Substitutions in a minibinder designed against ribosomal protein uS4

Our target was small ribosomal subunit protein uS4 from Acetivibrio thermocellus.

Target sequence: MARYTGASCRLCRREGEKLYLKGERCTTNKCAIARRGYAPGQHGQNKKKLSEYGLQLREKQKARRYYGILEGQFRRYFEMAVKKKGITGENLLQILESRLDNVVYRMGLAVSRREARQLVRHGHFTVNGKRVDIPSYLVKVGDVIAVKEKSKSSPKMQSNKEYAAGRPRPKWLEYDAEEMSGKVVALPAREDIDLPIRENLIVELYSK

Starting binder sequence: DDDDEEIMRLIRAIARMIIEDMIEDAEWKRDDLVHDLVYMITNGDSDPEDIIEVIEKIEKLNREIERLRMMLAALQ

A model of the two together, with the target as the first chain:
């Protein structure tokens, strides 16, 4: 008896019943209908679902990697974004952009968001004159983020000050190079976020 | 057939992304603890028991990362 080669069993799946095109194989559990019992159109829907899920997952990972955020915290920010008025995807990015470690990076006082996180954790920054060592601290309009006075003279901070001089800043941040400080003058808007992602895919991923 | 092969290719890609995400999360946690460890030692104020706890957490994450890497390799 000839082995299964595909095309004939595809016709059986299309018709939704056995057509006995493979002889003895059609009477065994090796028949495609006996194994699966579905029409070819269902493959297309399953493939579409998997492709969409893969795209959604990839977009979430882009956002998480960009901001350096663990899945658990990222999920919590999504929940916050759902509760806020407005477009959930834009709310999510606004929350992520408002993290202290990101603000330090956007000021140019760290060469990466990971470095910014470590500098914050080690107490090198103040918010409104008080030391804040929590990278996930969410800044508000009016907050002033500055390098702690003792930290300004360190070789790392002086190197980063030089980097900051040549780097562009978003419209919602006013930076004072002499004081090594920045003021949050507006809420971050989607247009100020240069991450090339489709945030609606992230919303779809977390929605049922 | 060709549709089944495509579906399995997508499933494998998604499974790899999930495991890679878990590795990255574990690596992020481990590296964060390593920075804490260095800071605790260099600043001198930390209780030895607290330092030992951080070391133990690092080793636990190292074992988890290795386990996940083996799972990822088996998936290929």
């Amino acid at each position: 008896m000839a082995r299964y080669t595909g095309a004939s069993c595809r016709l059986c799946r299309r018709e939704g019943e056995k057509l006995y095109l493979k002889g003895e194989r059609c009477t065994t559990n090796k028949c495609a209908i006996a194994r699966r019992g579905y029409a070819p159109g269902q493959h297309g829907q399953n493939k579409k679902k998997l492709s969409e899920y893969g795209l959604q997952l990839r977009e979430k990972q882009k956002a998480r990697r960009y901001y350096g955020i663990l899945e658990g915290q990222f999920r919590r920010y999504f929940e916050m974004a759902v509760k806020k008025k407005g477009i959930t995807g834009e709310n999510l990015l606004q929350i992520l952009e408002s993290r202290l470690d990101n603000v330090v990076y956007r000021m140019g006082l760290a060469v990466s968001r990971r470095e910014a996180r470590q500098l914050v954790r080690h107490g090198h920054f103040t918010v409104n004159g008080k030391r804040v060592d929590i990278p996930s601290y969410l800044v508000k309009v009016g907050d002033v983020i500055a390098v702690k006075e003792k930290s300004k003279s360190s070789p790392k901070m002086q190197s980063n000050k030089e980097y900051a001089a040549g780097r562009p800043r978003p419209k919602w941040l006013e930076y004072d190079a002499e004081e090594m400080s920045g003021k949050v003058v507006a809420l971050p808007a989607r247009e100020d976020i240069d991450l090339p992602i489709r945030e609606n895919l992230i919303v779809e991923l977390y929605s049922k | 057939d060709d549709d089944d092969e495509e579906i399995m290719r997508l499933i494998r890609a998604i499974a790899r992304m999930i495991i890679e995400d878990m590795i990255e999360d574990a690596e992020w946690k481990r590296d964060d603890l390593v920075h804490d460890l260095v800071y605790m030692i260099t600043n001198g104020d930390s209780d030895p028991e607290d330092i030992i706890e951080v070391i133990e957490k690092i080793e636990k994450l190292n074992r988890e990362i290795e386990r996940l890497r083996m799972m990822l390799a088996a998936l290929q």

Every structure and binding outcome here was predicted by computation, and none was measured in an assay.

In the first round, the binder's Met22 was changed to Lys, and the model expected binding to hold. Neither side chain kept a steady contact with the target, which may be why the added charge mattered little, although the binder's pose shifted. The starting design remained the template, the best design so far and the one on which the next substitution was made.

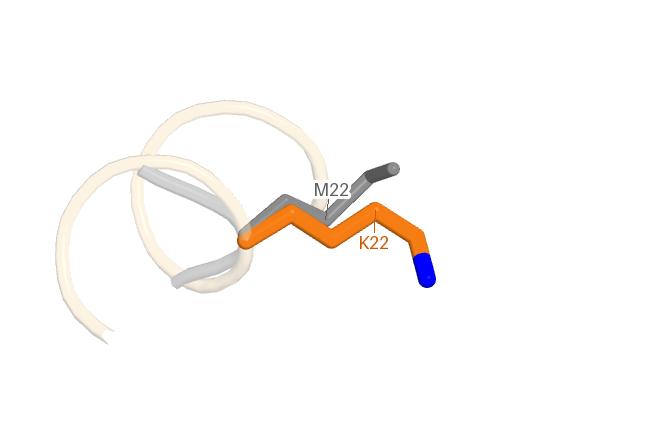
Met22 to Lys, with the old side chain in gray and the new in orange; target residues, blue in these close-ups, are too distant to appear here. Only one of the repeated predictions is pictured each time, with dashes for its possible hydrogen bonds; a bond that most other predictions lack is treated as absent in the text.

Next came Tyr39 to Arg, which ranked higher than the template for predicted binding. Tyrosine had rested against the target's His122. Arginine kept that contact and added a hydrogen bond to the histidine's backbone, a good use for a long, flexible donor. Farther down the same helix, the binder's Glu20 gained a hydrogen bond to target Gln61 and a salt bridge to Arg65, so the benefit may not have been purely local. Arg39 was carried forward.

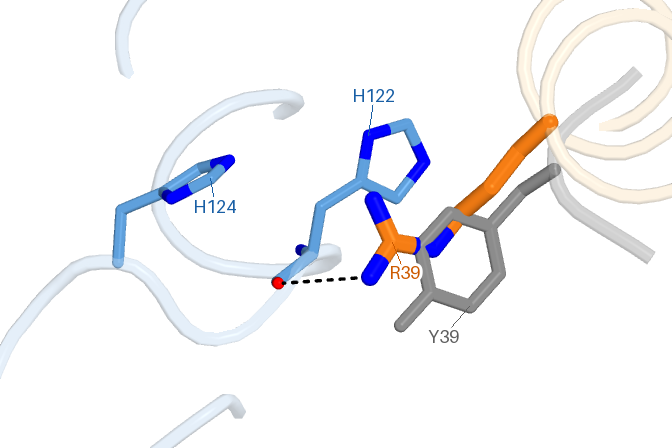
Tyr39 to Arg, beside target His122 and His124.

The thing to know about round three, Arg39 to His, is that it weakened the predicted interaction. Histidine still lay against target His122, but the backbone hydrogen bond was gone, as were the links from binder Glu20 to Gln61 and Arg65. Simply touching His122 was apparently not enough, and the template kept arginine.

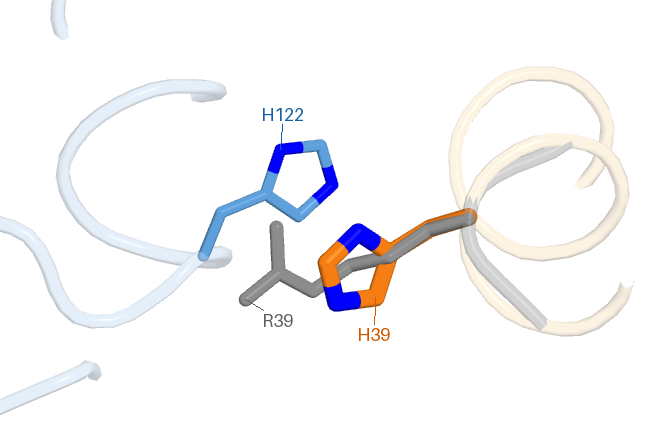
Arg39 to His near target His122, with the old binder laid onto the new pose.

For Glu20 to Trp, the model expected binding to fall sharply. The binder's glutamate had engaged target Gln61 and Arg65, whereas tryptophan only grazed Arg65. A bulky, neutral ring was presumably a poor substitute for a carboxylate that could accept hydrogen bonds and pair with a positive charge.

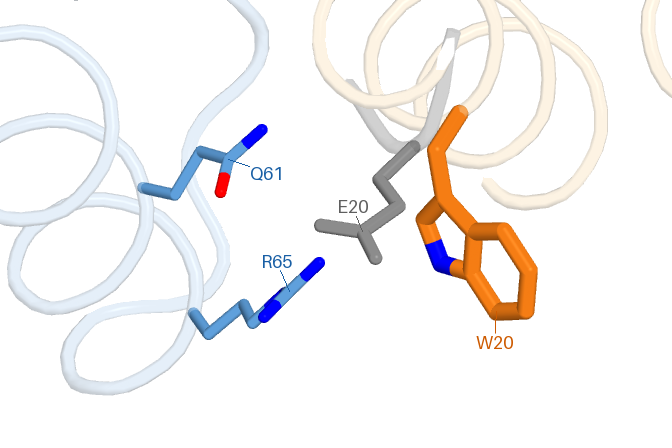
Glu20 to Trp, with target Gln61 and Arg65.

Benchmarked against the template, the Asp32 to Gln variant ranked far lower for predicted binding. The binder's aspartate had formed salt bridges with target Arg117 and Arg121, packed against the latter, and hydrogen bonded to Gln118. Glutamine, longer and uncharged, merely brushed the arginines, and binder Glu20 also lost its bond to Gln61. This basic patch seemed to need an acid.

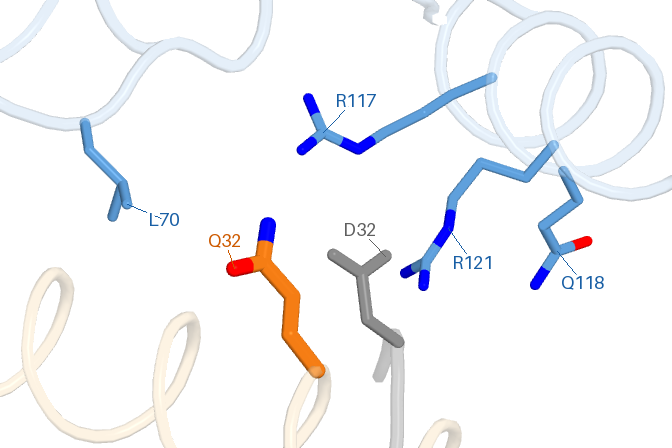
Asp32 to Gln, among target Leu70, Arg117, Gln118 and Arg121.

Round six changed Glu20 to Lys, which weakened the modelled interaction. Lysine found no lasting partner in place of target Gln61 and Arg65. Elsewhere, binder Asp25 lost its hydrogen bond to the backbone of Glu71, and Asp32 lost its salt bridge to Arg121. Both replacements at position 20 pointed to the value of the carboxylate, though the contacts did not explain why reversing the charge cost less than introducing tryptophan.

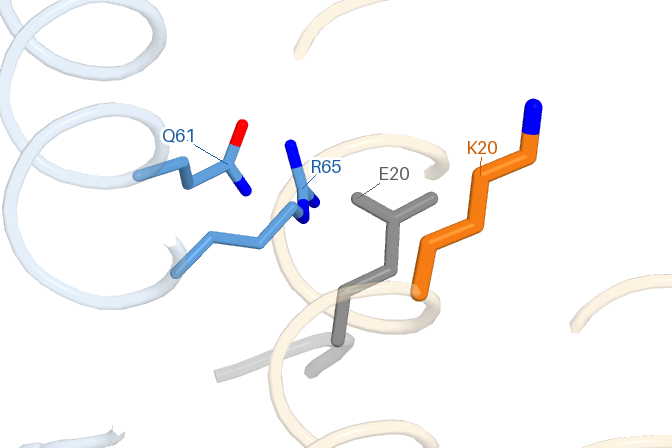
Glu20 to Lys, with target Gln61 and Arg65.

With Trp28 to Tyr, the model expected binding to stay about level. The binder's tryptophan had lain against Gly68 and Leu70 in a target loop, and against the helical residues Arg114 and Arg117. The smaller tyrosine reached only Gly68 and Arg114, suggesting that either aromatic ring could supply the packing that mattered. With no clear gain, Trp28 stayed.

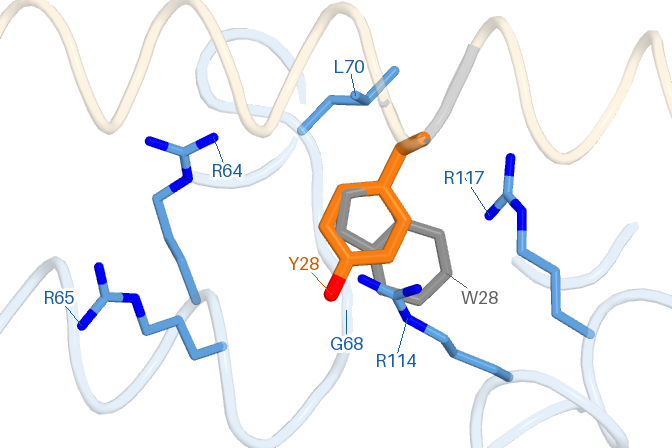
Trp28 to Tyr, surrounded by target Arg64, Arg65, Gly68, Leu70, Arg114 and Arg117.

The Asp32 to Lys variant ranked far below the template for predicted binding. The aspartate's salt bridges and hydrogen bond gave way to a positive charge close to target Arg121. Neighboring binder residues let go as well: Trp28 of Arg114, His35 of Gln118, and Arg39 of His122. Lost attraction, compounded by repulsion, probably loosened this whole end of the interface.

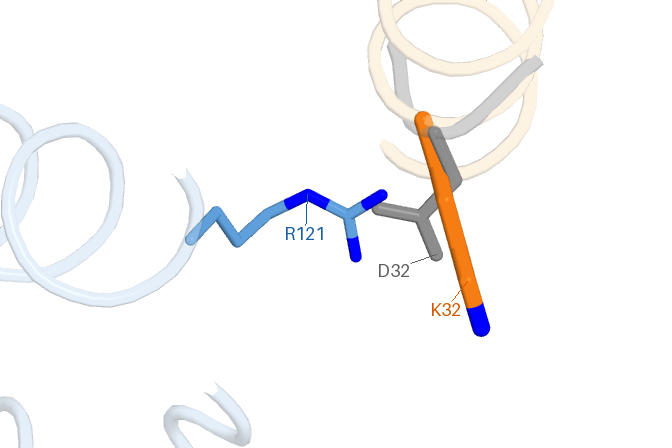
Asp32 to Lys near target Arg121, with the old binder laid onto the new pose.

Round nine, Ile14 to Met, greatly weakened the predicted interaction. Both binder side chains packed against target Leu50 and Tyr53, and the only contact lost was the distant hydrogen bond from binder Glu20 to Gln61. The contacts hardly account for so large a drop. Perhaps the branched isoleucine fitted this hydrophobic surface more snugly than the flexible methionine did.

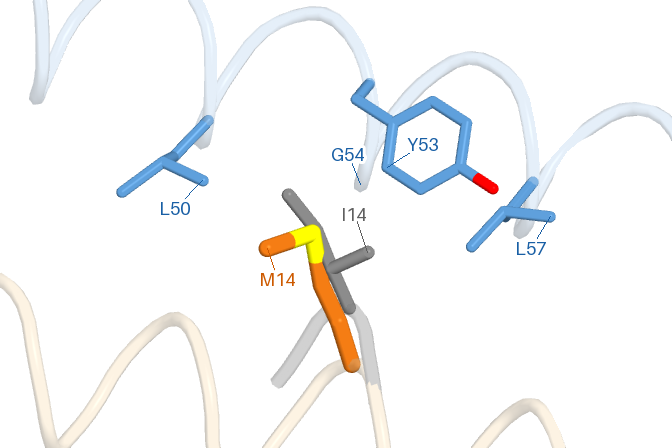
Ile14 to Met, facing target Leu50, Tyr53, Gly54 and Leu57.

For Glu24 to Asp, the model expected binding to rise. The shorter acid preserved both the packing and the salt bridge with target Arg65. The visible difference lay a helical turn away, where binder Trp28 gave up Arg117 and settled against Arg64, Arg65 and Ile69. Removing a methylene may have let this stretch nestle closer to the target without sacrificing its charge. The design with Asp24 and Arg39 became the template.

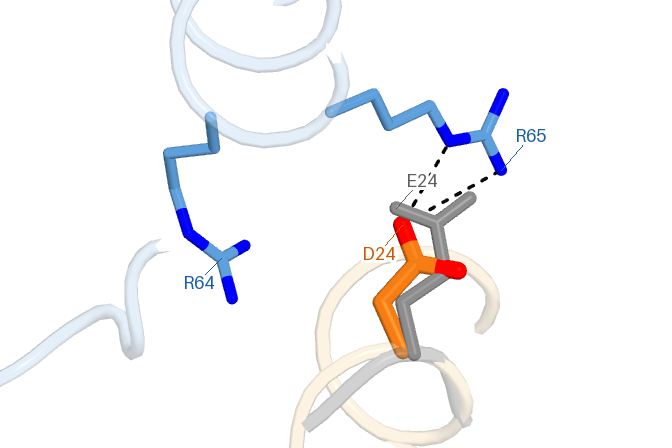
Glu24 to Asp, beside target Arg64 and Arg65.

Benchmarked against that new template, Asp32 to Asn ranked far lower for predicted binding. Asparagine still leaned on target Arg121, but lacked the aspartate's salt bridges and its hydrogen bonds to Gln118 and Arg121. Binder His35 picked up a hydrogen bond to Gln118, while Asp24 stopped packing on Arg65. Because asparagine is nearly the same shape as aspartate, this was the clearest sign that position 32 depended on negative charge.

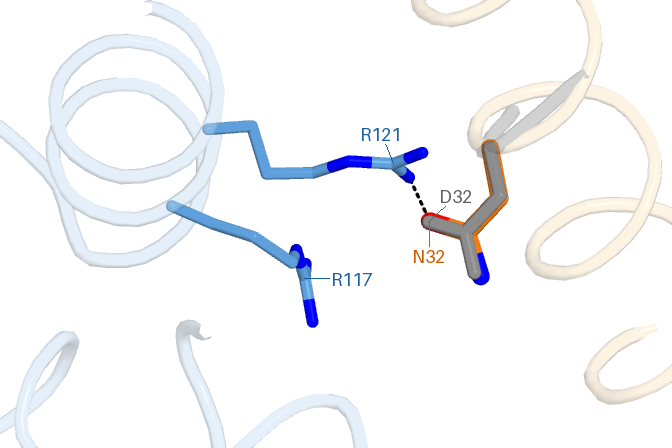
Asp32 to Asn near target Arg117 and Arg121, with the old binder laid onto the new pose.

The thing to know about Arg39 to Tyr, which restored the original residue, is that it greatly weakened the modelled interaction. In this template arginine packed on target His122, though without its earlier hydrogen bond, and tyrosine made no stable contact. Binder Trp28 slipped from Arg64, Arg65 and Ile69 back to Arg117, and a new backbone hydrogen bond from Met17 to Gln61 evidently did not compensate. The advantage of Asp24 may therefore have relied on having Arg39 in place.

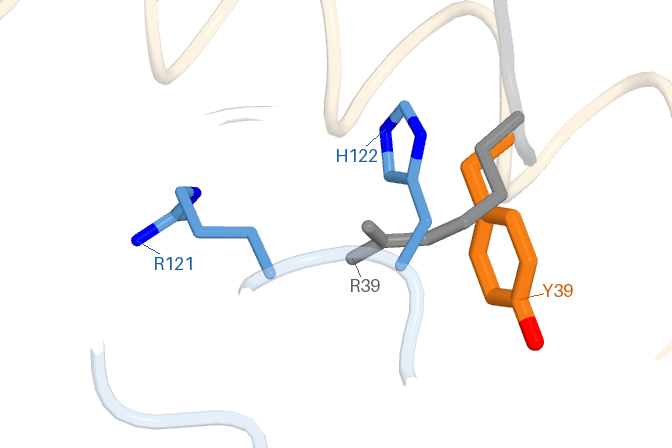
Arg39 to Tyr, beside target Arg121 and His122.

For Ile7 to Met, the model expected little change in binding. Near the binder's amino terminus, isoleucine had packed against target His43 and Lys47, and methionine extended that reach to Asn46 and Leu50. Touching more residues brought no evident benefit, so the template kept Ile7.

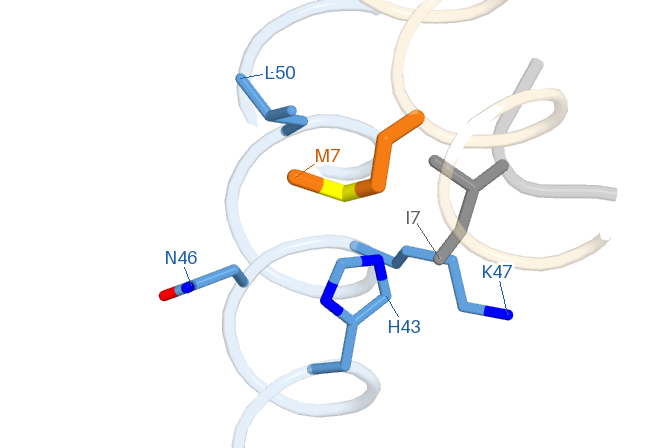
Ile7 to Met, with target His43, Asn46, Lys47 and Leu50.

The Asp24 to Ala variant ranked far beneath the template for predicted binding. Alanine still touched target Arg65 but could form no salt bridge. Nearby binder acids lost partners too: Glu20 its bond to Gln61, Asp21 its salt bridge to Lys60, and Asp25 its bond to the Glu71 backbone. Asp21 did gain packing on Gln61, and Trp28 on Arg117. A shorter side chain at position 24 thus seemed helpful only when the charge was retained.

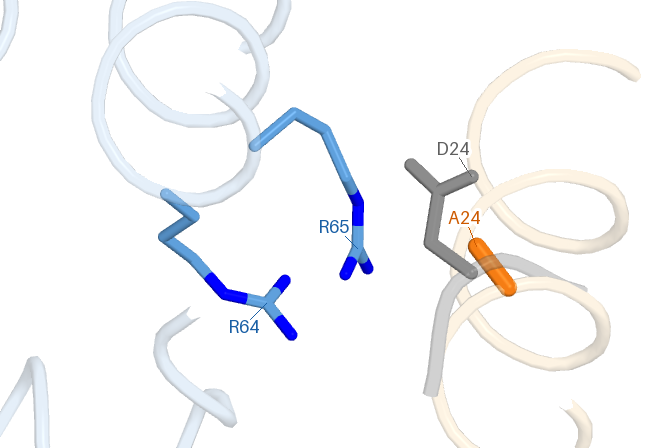
Asp24 to Ala, beside target Arg64 and Arg65.

Changing His35 to Ser left the predicted interaction essentially alone. The binder's histidine had packed against target Gln118. Serine kept that contact and hydrogen bonded to Gln118 and His122. Such bonds may do little more than replace bonds to water, and the substitution was not adopted.

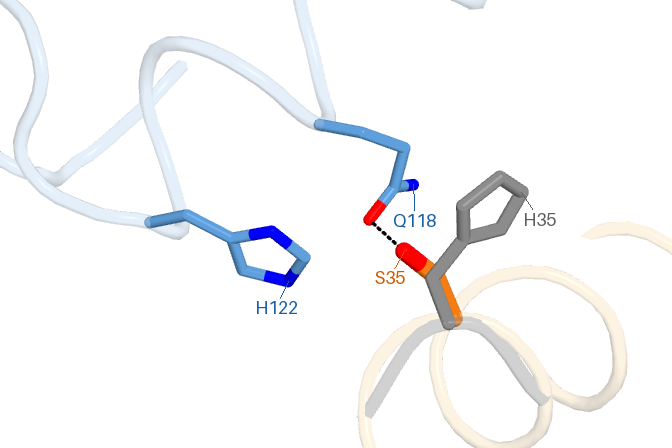
His35 to Ser near target Gln118 and His122, with the old binder laid onto the new pose.

The best design overall carried Tyr39 to Arg and Glu24 to Asp. It ranked far above the starting binder for predicted binding, and its interface was modelled with confidence.

Final binder sequence: DDDDEEIMRLIRAIARMIIEDMIDDAEWKRDDLVHDLVRMITNGDSDPEDIIEVIEKIEKLNREIERLRMMLAALQ

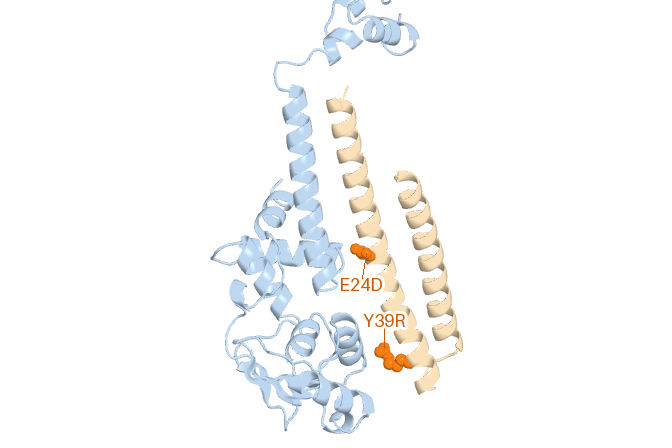
The final complex, with the target in pale blue, the binder in pale orange, and the side chains that differ from the start as orange spheres.

So what did this target want? The predictions favored a long helix that laid acids along a strongly basic surface: Asp32 against target Arg117 and Arg121, Glu20 near Gln61 and Arg65, and an acid at position 24, preferably Asp, against Arg65. Binder Asp21, Asp25 and Asp36 also formed salt bridges, though they were never varied. Beside target His122, Arg39 was preferred to histidine or tyrosine, and on the hydrophobic patch at Leu50 and Tyr53, Ile14 was preferred to methionine.

The model was more forgiving elsewhere, accepting Trp or Tyr at binder position 28, Ile or Met at 7, His or Ser at 35, and Met or Lys at 22. Above all, the predictions argued against neutralizing or reversing the charges at positions 20, 24 and 32, and against assuming that more contacts must mean tighter binding.